The target is an ASCH domain-containing protein from a viral metagenome, and the sequence shown may be just one domain of it. Its site is a mostly helical surface, where a hydrophobic patch lies among charged side chains and neighbouring loops.

Target sequence: MSKLKIYKQALRSFIVTSRFNTETWSENKRFRERNPSIHCIYGSPDPVKREIPIDTPLFVLEMNNDTNQIIGIGLIQNRPSKNNYRIYSDGNYNRYKYVGHQHIMREDMTEEEEQIMQVFDILCFKGNRHMKRGQGLKAFPIETLFRCSIRMDLVKFVADMFEKRQLKNENI

The starting design is a 68-residue minibinder: MKKLTKEEAKKIIREFLKKNPGKNSKALLNGDPEIRKERDEILEILAEFQGEVFIDAFQEVREEEKKK

The predicted pose of the binder on its target:
Amino acid sequence: MSKLKIYKQALRSFIVTSRFNTETWSENKRFRERNPSIHCIYGSPDPVKREIPIDTPLFVLEMNNDTNQIIGIGLIQNRPSKNNYRIYSDGNYNRYKYVGHQHIMREDMTEEEEQIMQVFDILCFKGNRHMKRGQGLKAFPIETLFRCSIRMDLVKFVADMFEKRQLKNENI
Amino acid sequence: MKKLTKEEAKKIIREFLKKNPGKNSKALLNGDPEIRKERDEILEILAEFQGEVFIDAFQEVREEEKKK
Repeated sequence: MSKLKIYKQALRSFIVTSRFNTETWSENKRFRERNPSIHCIYGSPDPVKREIPIDTPLFVLEMNNDTNQIIGIGLIQNRPSKNNYRIYSDGNYNRYKYVGHQHIMREDMTEEEEQIMQVFDILCFKGNRHMKRGQGLKAFPIETLFRCSIRMDLVKFVADMFEKRQLKNENI
Repeated sequence: MKKLTKEEAKKIIREFLKKNPGKNSKALLNGDPEIRKERDEILEILAEFQGEVFIDAFQEVREEEKKK
């Protein structure tokens, strides 16, 4: 069994991307301001990849295609909301909505976390594996995560970002 | 231009990381024209090696700083 296949089989959470421009990010932010229990929300025309089990944690890199920068990271479960949220004034083009209750803005990241976000800026926006095209939630390339994992497990790094903030809030 | 080995690319990235430690590195990479030149070289390496070399260099520098 290849090392890549072993890595894929061991994954318990996934990194995905969502594409915004300045206008759609502003609309998303205003929606969340009006709905403060919703910390992040993403639309998709299709369910996330069938190979990812329902309720699997997804870490969403929020891409701004106007600035070529990650805005922040949301945490959702792989389960579409039953509510028919209307986020954007131009109607709902995406059938599935995913909501989350944990979100990390880029300006609130630590110095080390910011450095890793700059790696993601480059991987998401540059080169032949960029993630700028398409609609909805798309998985970040697993092979890229695997090649980096020789030195650093990026999925675990992002998971730890949320875990330490959750422990601070819970006190238990 | 000429093809870099992983070792040559890692040396370039290590030197960049040592010169640009820091808080708010996003502003440093986007604001200063001289840092812009270094950033463009780093971007070419990342495109060629898909982040593998950057993360390798990043961890080496981090480990070296923990020894101090």

At the outset, binder L43 and L46 in helix 3 rest on target I122. From helix 4, binder F54, I55 and F58 cover target Q115, I116, V119, C148 and M152, while binder E52, D56 and R62 form salt bridges with target R147, R151 and E112, respectively.

The effect of each mutation is inferred from prediction, so structures and outcomes alike are computed rather than measured. Every mutation is made in the binder, and each mutant is compared with the template, the best design so far.

Problem: Binder P21, in the loop after helix 1, has no steady contact with the target. Is P21K predicted to enhance affinity, reduce it, or leave it unchanged?

Solution: Enhance it, and the mutant becomes the template. K21 only grazes target E111, but the pose shifts. Binder L17 now meets target Q115, and binder S25 hydrogen-bonds to the backbone of target R106, although binder I55 leaves target M152 and binder K6 nears the like-charged target R151. Removing proline may let the loop settle differently.

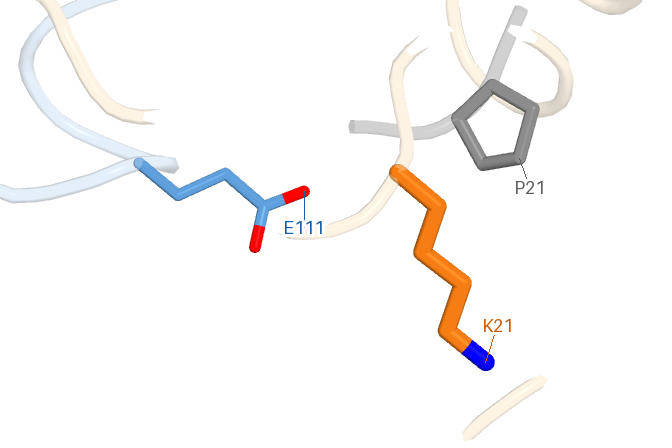
P21K near target E111, with the old side chain gray, the new one orange and target residues blue. The close-ups each come from a single predicted structure, whose polar contacts are dashed; the text counts only contacts that most of the models share.

Problem: Binder A47, in helix 3, lies against target K126. Should A47L be avoided?

Solution: Yes, predicted binding drops. Leucine reaches target I122 as well as K126, but binder E44 loses its salt bridge to K126, and binder F54 loses target Q118 and I122. The extra bulk probably pushes its neighbours out of place.

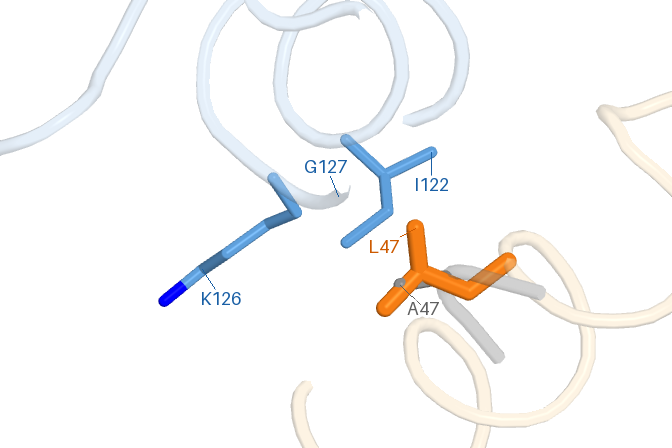
A47L with target I122, K126 and G127.

Problem: Binder R36, in helix 3, just brushes target Q69. Is the R36E mutant expected to bind worse than the template?

Solution: Yes, it is predicted to be worse. E36 makes no steady contact, and binder E52 stops packing against target R147. The contacts explain little, though an added negative charge may be unwelcome near the acidic part of the site.

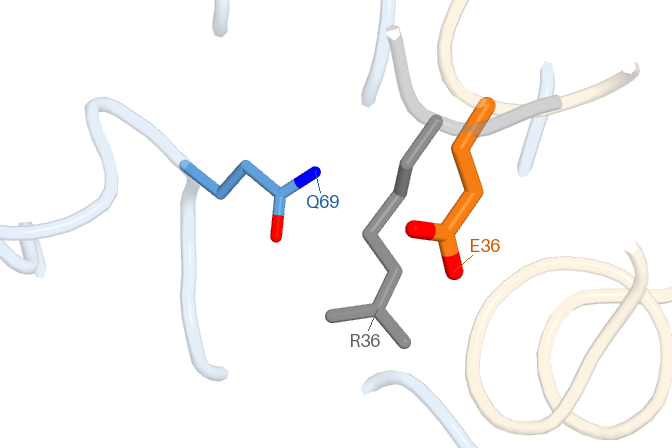
R36E with target Q69.

Problem: Binder L28, in helix 2, rests against target E114. If the template acquires L28E, which way does predicted binding move?

Solution: Sharply downward. The mutant has no reliable pose, so its contacts cannot be read. Plausibly, a carboxylate both repels target E114 and takes away the nonpolar surface that lay along it.

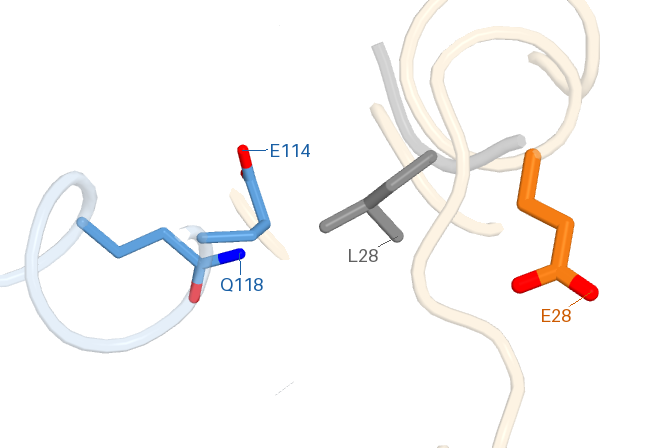
L28E with target E114 and Q118.

Problem: Binder L43, in helix 3, sits on target I122. How would you classify the predicted effect of L43I on affinity?

Solution: Affinity-reducing. Isoleucine keeps target I122 and adds K126, while binder E52 loses its packing on target R147. Hydrophobicity hardly changes, so shape is the likelier cause: branching next to the backbone may suit this helix less well.

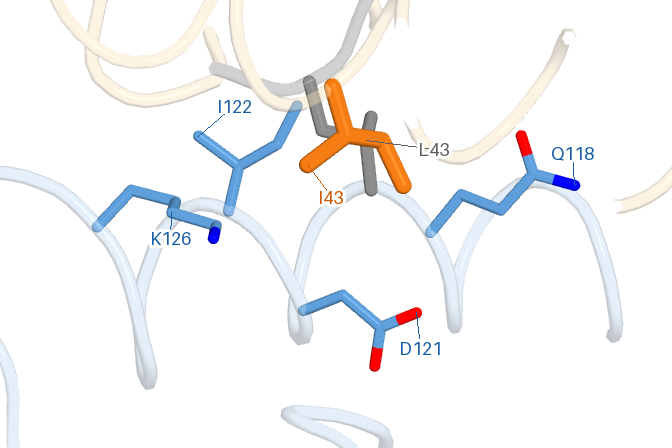
L43I with target Q118, D121, I122 and K126.

Problem: Binder Q59, in helix 4, hydrogen-bonds to the backbone of target R151. Is Q59N a mutation to avoid?

Solution: No, it boosts predicted binding and joins the template. Asparagine makes the same hydrogen bond, so the contacts do not explain the gain. A shorter amide may simply give up less freedom in making that bond.

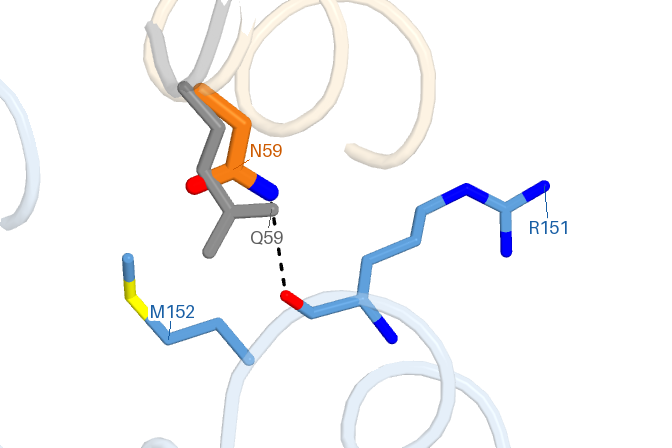
Q59N with target R151 and M152.

Problem: Binder L28 still lies against target E114. Does the L28Y mutant bind worse than the template in the prediction?

Solution: No, it is predicted to bind better, and it becomes the template. Tyrosine keeps the E114 contact, and binder S25 gains a backbone-to-backbone hydrogen bond with target M109. Binder R39 moves its salt bridge from target D121 to E114, while binder L29 leaves target R106. Taken with L28E, this suggests that the position prefers a broad, uncharged side chain.

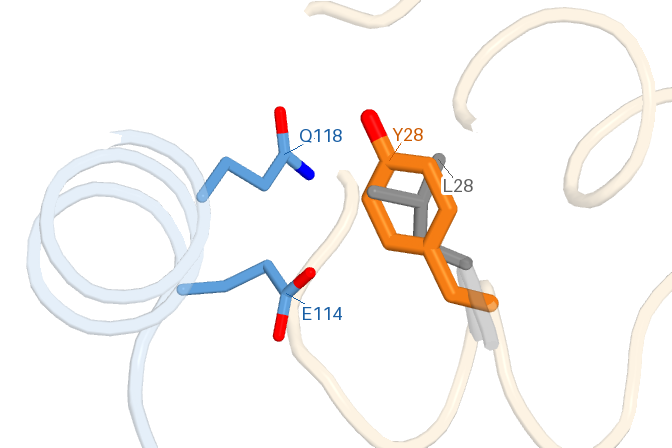
L28Y with target E114 and Q118.

Problem: Binder N24, in the loop before helix 2, touches target T110. Suppose the template takes on N24I: where does predicted binding go?

Solution: Far downward. Isoleucine lies against target Q115 instead. Binder R39 regains its bridge to target D121, but binder S25 loses its hydrogen bond to R106 and its packing on target R106 and E107. Asparagine probably supports a turn that isoleucine cannot easily adopt.

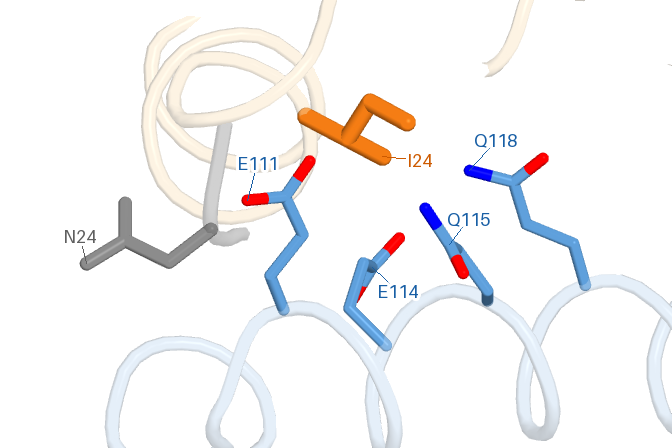
N24I, with the old binder laid onto the new pose, beside target E111, E114, Q115 and Q118.

Problem: Binder G51, in the loop between helices 3 and 4, lightly touches target V119, I122 and L123. Would you class G51K as enhancing, reducing or neutral for predicted affinity?

Solution: Strongly reducing. No dependable pose emerges. There is probably little room for a long, charged side chain over this hydrophobic patch, and the turn may also need glycine's flexibility.

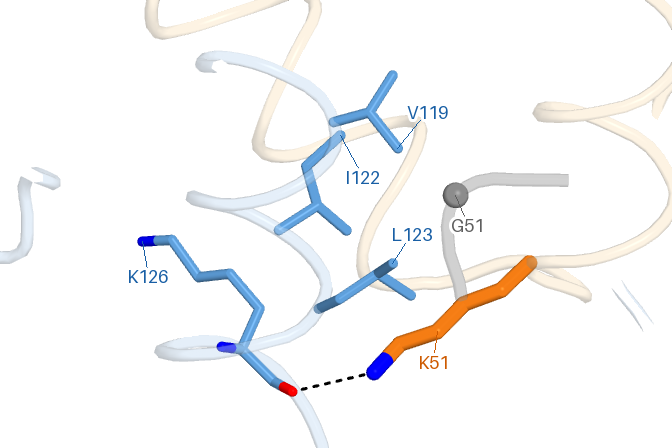
G51K with target V119, I122, L123 and K126.

Problem: Binder I55, in helix 4, packs against target V119, C148 and R151. Should we steer clear of I55V?

Solution: Yes, predicted binding falls steeply, and the pose becomes uncertain. Valine is only one carbon smaller, which suggests that isoleucine's full reach is needed to fill this spot.

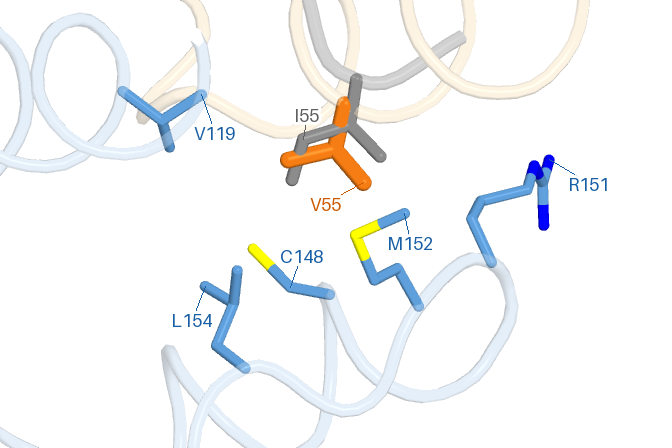
I55V with target V119, C148, R151, M152 and L154.

Problem: Binder E52, in helix 4, lies against target R147 and R151 and forms a salt bridge with R147. Is E52K predicted to be a poorer binder than the template?

Solution: Yes, it is poorer in the prediction. Lysine still touches R151 but places a positive charge near R147, and the bridge from binder R62 to target E112 also disappears. Trading attraction for repulsion is the likely cost.

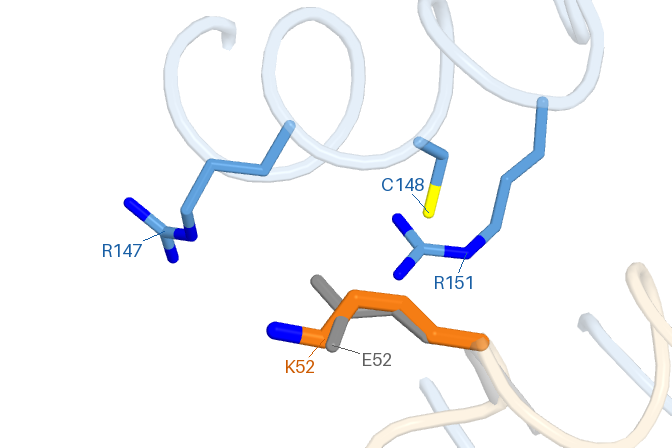
E52K with target R147, C148 and R151.

Problem: Binder Q50, in the loop after helix 3, hydrogen-bonds to target R129 and R147 and packs against R129. With Q50L in the template, which direction does predicted binding take?

Solution: Steeply downward. Leucine makes only glancing contact with target I122, L123 and R147. It cannot accept hydrogen bonds from the arginines, and it apparently gains too little packing to compensate.

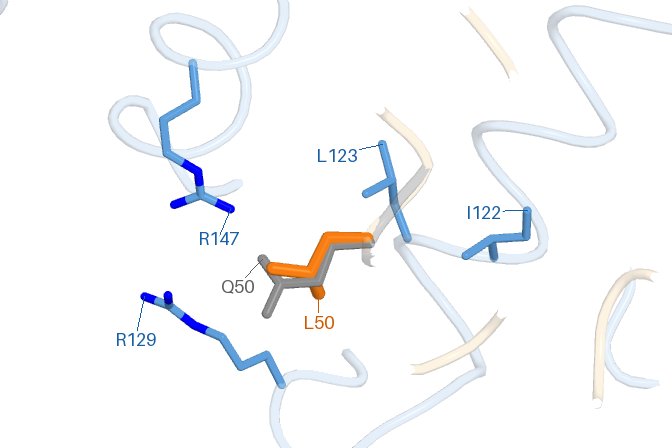
Q50L with target I122, L123, R129 and R147.

Problem: Binder F54, in helix 4, covers target Q115, Q118, V119 and I122. Classify F54Y by its predicted effect on affinity.

Solution: Affinity-enhancing, so it is carried into the template. Tyrosine keeps this packing and adds a hydrogen bond to target Q118, although binder R39 loses its bridge to target E114. A ring with a polar tip seems well suited to a spot where hydrophobic and polar surfaces meet.

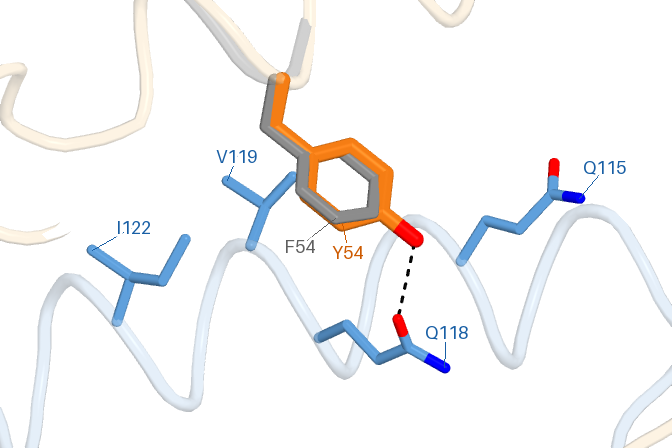
F54Y with target Q115, Q118, V119 and I122.

Problem: Binder K23, in the loop before helix 2, grazes target E111. Should K23F be avoided?

Solution: Yes, predicted binding drops a long way. Phenylalanine settles on target E114, and binder L29 regains target R106. However, binder N24 leaves target T110, and binder S25 loses both its hydrogen bond and its packing with R106. The new contacts seem to come at the expense of the loop's placement.

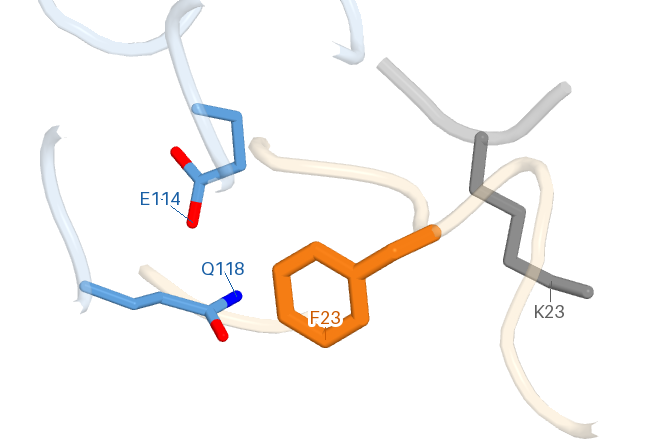
K23F with target E114 and Q118.

Problem: Consider binder K23 again, with its light touch on target E111. Is K23P expected to bind worse than the template?

Solution: Yes, it is predicted to be much worse. Proline makes no steady contact. Binder Y28 gains packing and a hydrogen bond with target Q69, and binder L29 meets target R106, but N24 and S25 suffer the same losses as in K23F. Since such different replacements act alike, lysine may be supporting the loop's shape or supplying a useful charge near acidic residues.

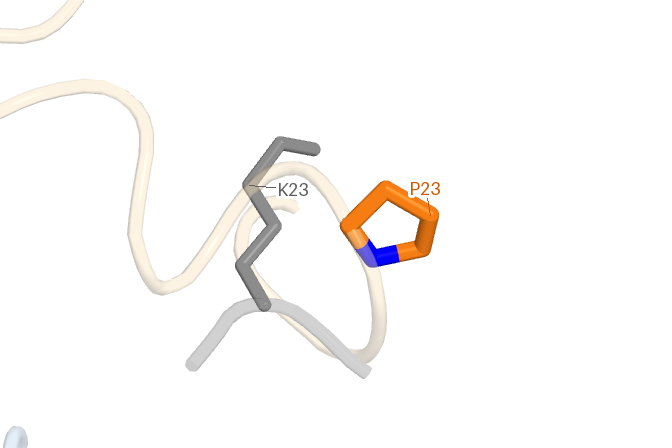
K23P, with no target residue close enough to be drawn.

Problem: Binder G22, in the same loop, hydrogen-bonds through its backbone to target E111. If G22K enters the template, how does predicted binding move?

Solution: Strongly downward. K22 bonds to the backbone of target M109 instead. Binder Y28, L29 and R39 pick up target Q69, R106 and E114, respectively, but binder N24 again loses target T110 and binder S25 loses R106. Glycine probably permits a backbone geometry that holds these loop contacts together.

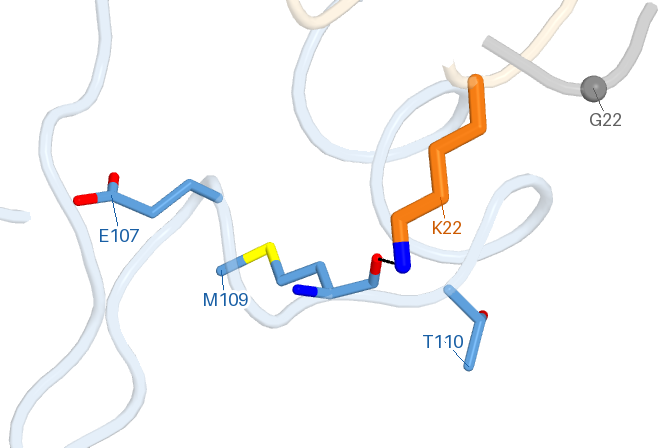
G22K, with the old binder laid onto the new pose, beside target E107, M109 and T110.

Problem: Binder Y54 covers target Q115, Q118, V119 and I122 and hydrogen-bonds to Q118. Is Y54W enhancing, reducing or neutral for predicted affinity?

Solution: Greatly reducing. Tryptophan keeps most of the packing but hydrogen-bonds to target Q115, including its backbone, in place of Q118. Binder Y28 gains a bond to Q115, and binder R39 engages target Q118 and D121. Yet binder S25 loses target M109, and binder L43 loses Q118. The larger ring probably crowds a space that fits phenylalanine or tyrosine.

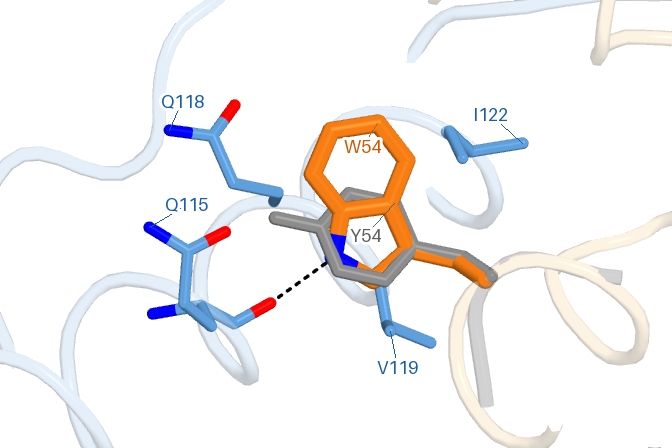
Y54W with target Q115, Q118, V119 and I122.

Problem: Binder L17, in helix 1, leans on target Q115. Is L17T best avoided?

Solution: Yes, predicted binding is much weaker. Threonine hardly reaches Q115, and binder R62 stops packing on target E112. Binder L29 gains target R106, and binder R39 gains target Q69 and D121, apparently to little benefit. A short, polar, branched residue probably covers less surface and supports the helix less well.

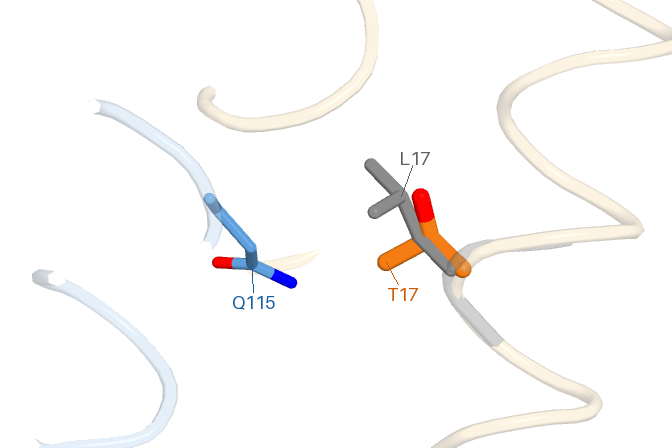
L17T with target Q115.

Problem: Binder N20, at the end of helix 1, makes faint contact with target E111. Does N20S bind worse than the template in the prediction?

Solution: Yes, its predicted binding is far worse. Serine touches E111 just as faintly, but binder N24 loses target T110, and binder S25 loses its packing and backbone bond with target M109. The effect looks indirect, perhaps because asparagine helps set the course of the following loop.

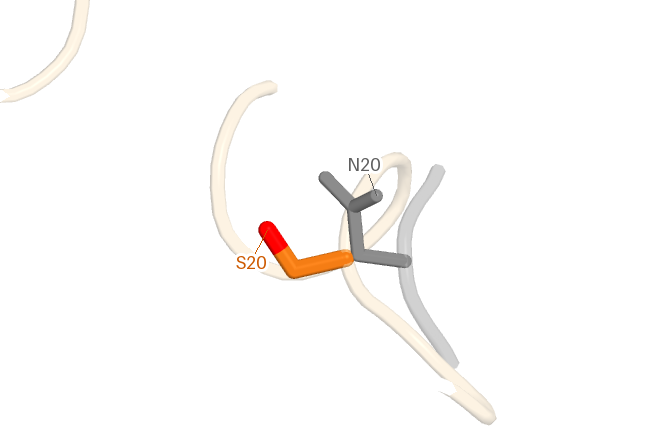
N20S, with no target residue close enough to be drawn.

The best design carries P21K, Q59N, L28Y and F54Y. It is predicted to bind far better than the starting design, with a confidently modelled interface.

Final sequence: MKKLTKEEAKKIIREFLKKNKGKNSKAYLNGDPEIRKERDEILEILAEFQGEVYIDAFNEVREEEKKK

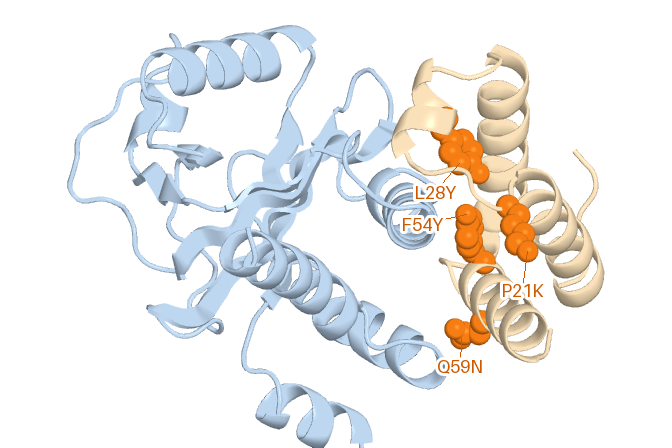
The final complex, with the target pale blue, the binder pale orange and the side chains that differ from the start as orange spheres.

What, then, does this target want? At the centre, the predictions favor closely fitted side chains over target Q115, Q118, V119, I122, C148 and M152: leucine at binder 17 and 43, isoleucine at 55, and tyrosine at 54, where it also bonds to Q118. Binder L46 and F58 add to this packing, though neither was varied. Binder 47 and 51 do best kept small.

At the rim, the predictions favor partners for the target's arginines: glutamine at binder 50, glutamate at 52, and asparagine at 59 for the backbone of R151. The untested binder E44, D56 and R62 bridge to target K126, R151 and E112, respectively. Beside target E114, binder 28 does best as tyrosine.

The predictions also favor keeping binder N20, K21, G22, K23 and N24, which appear to position S25 against target R106 and M109. They argue against acids at binder 28 or 36, lysine at 52, leucine at 50, extra bulk at 47 or 51, tryptophan at 54 and smaller side chains at 17 or 55. Above all, they warn against gaining a local contact at the cost of the loop's hold on the target.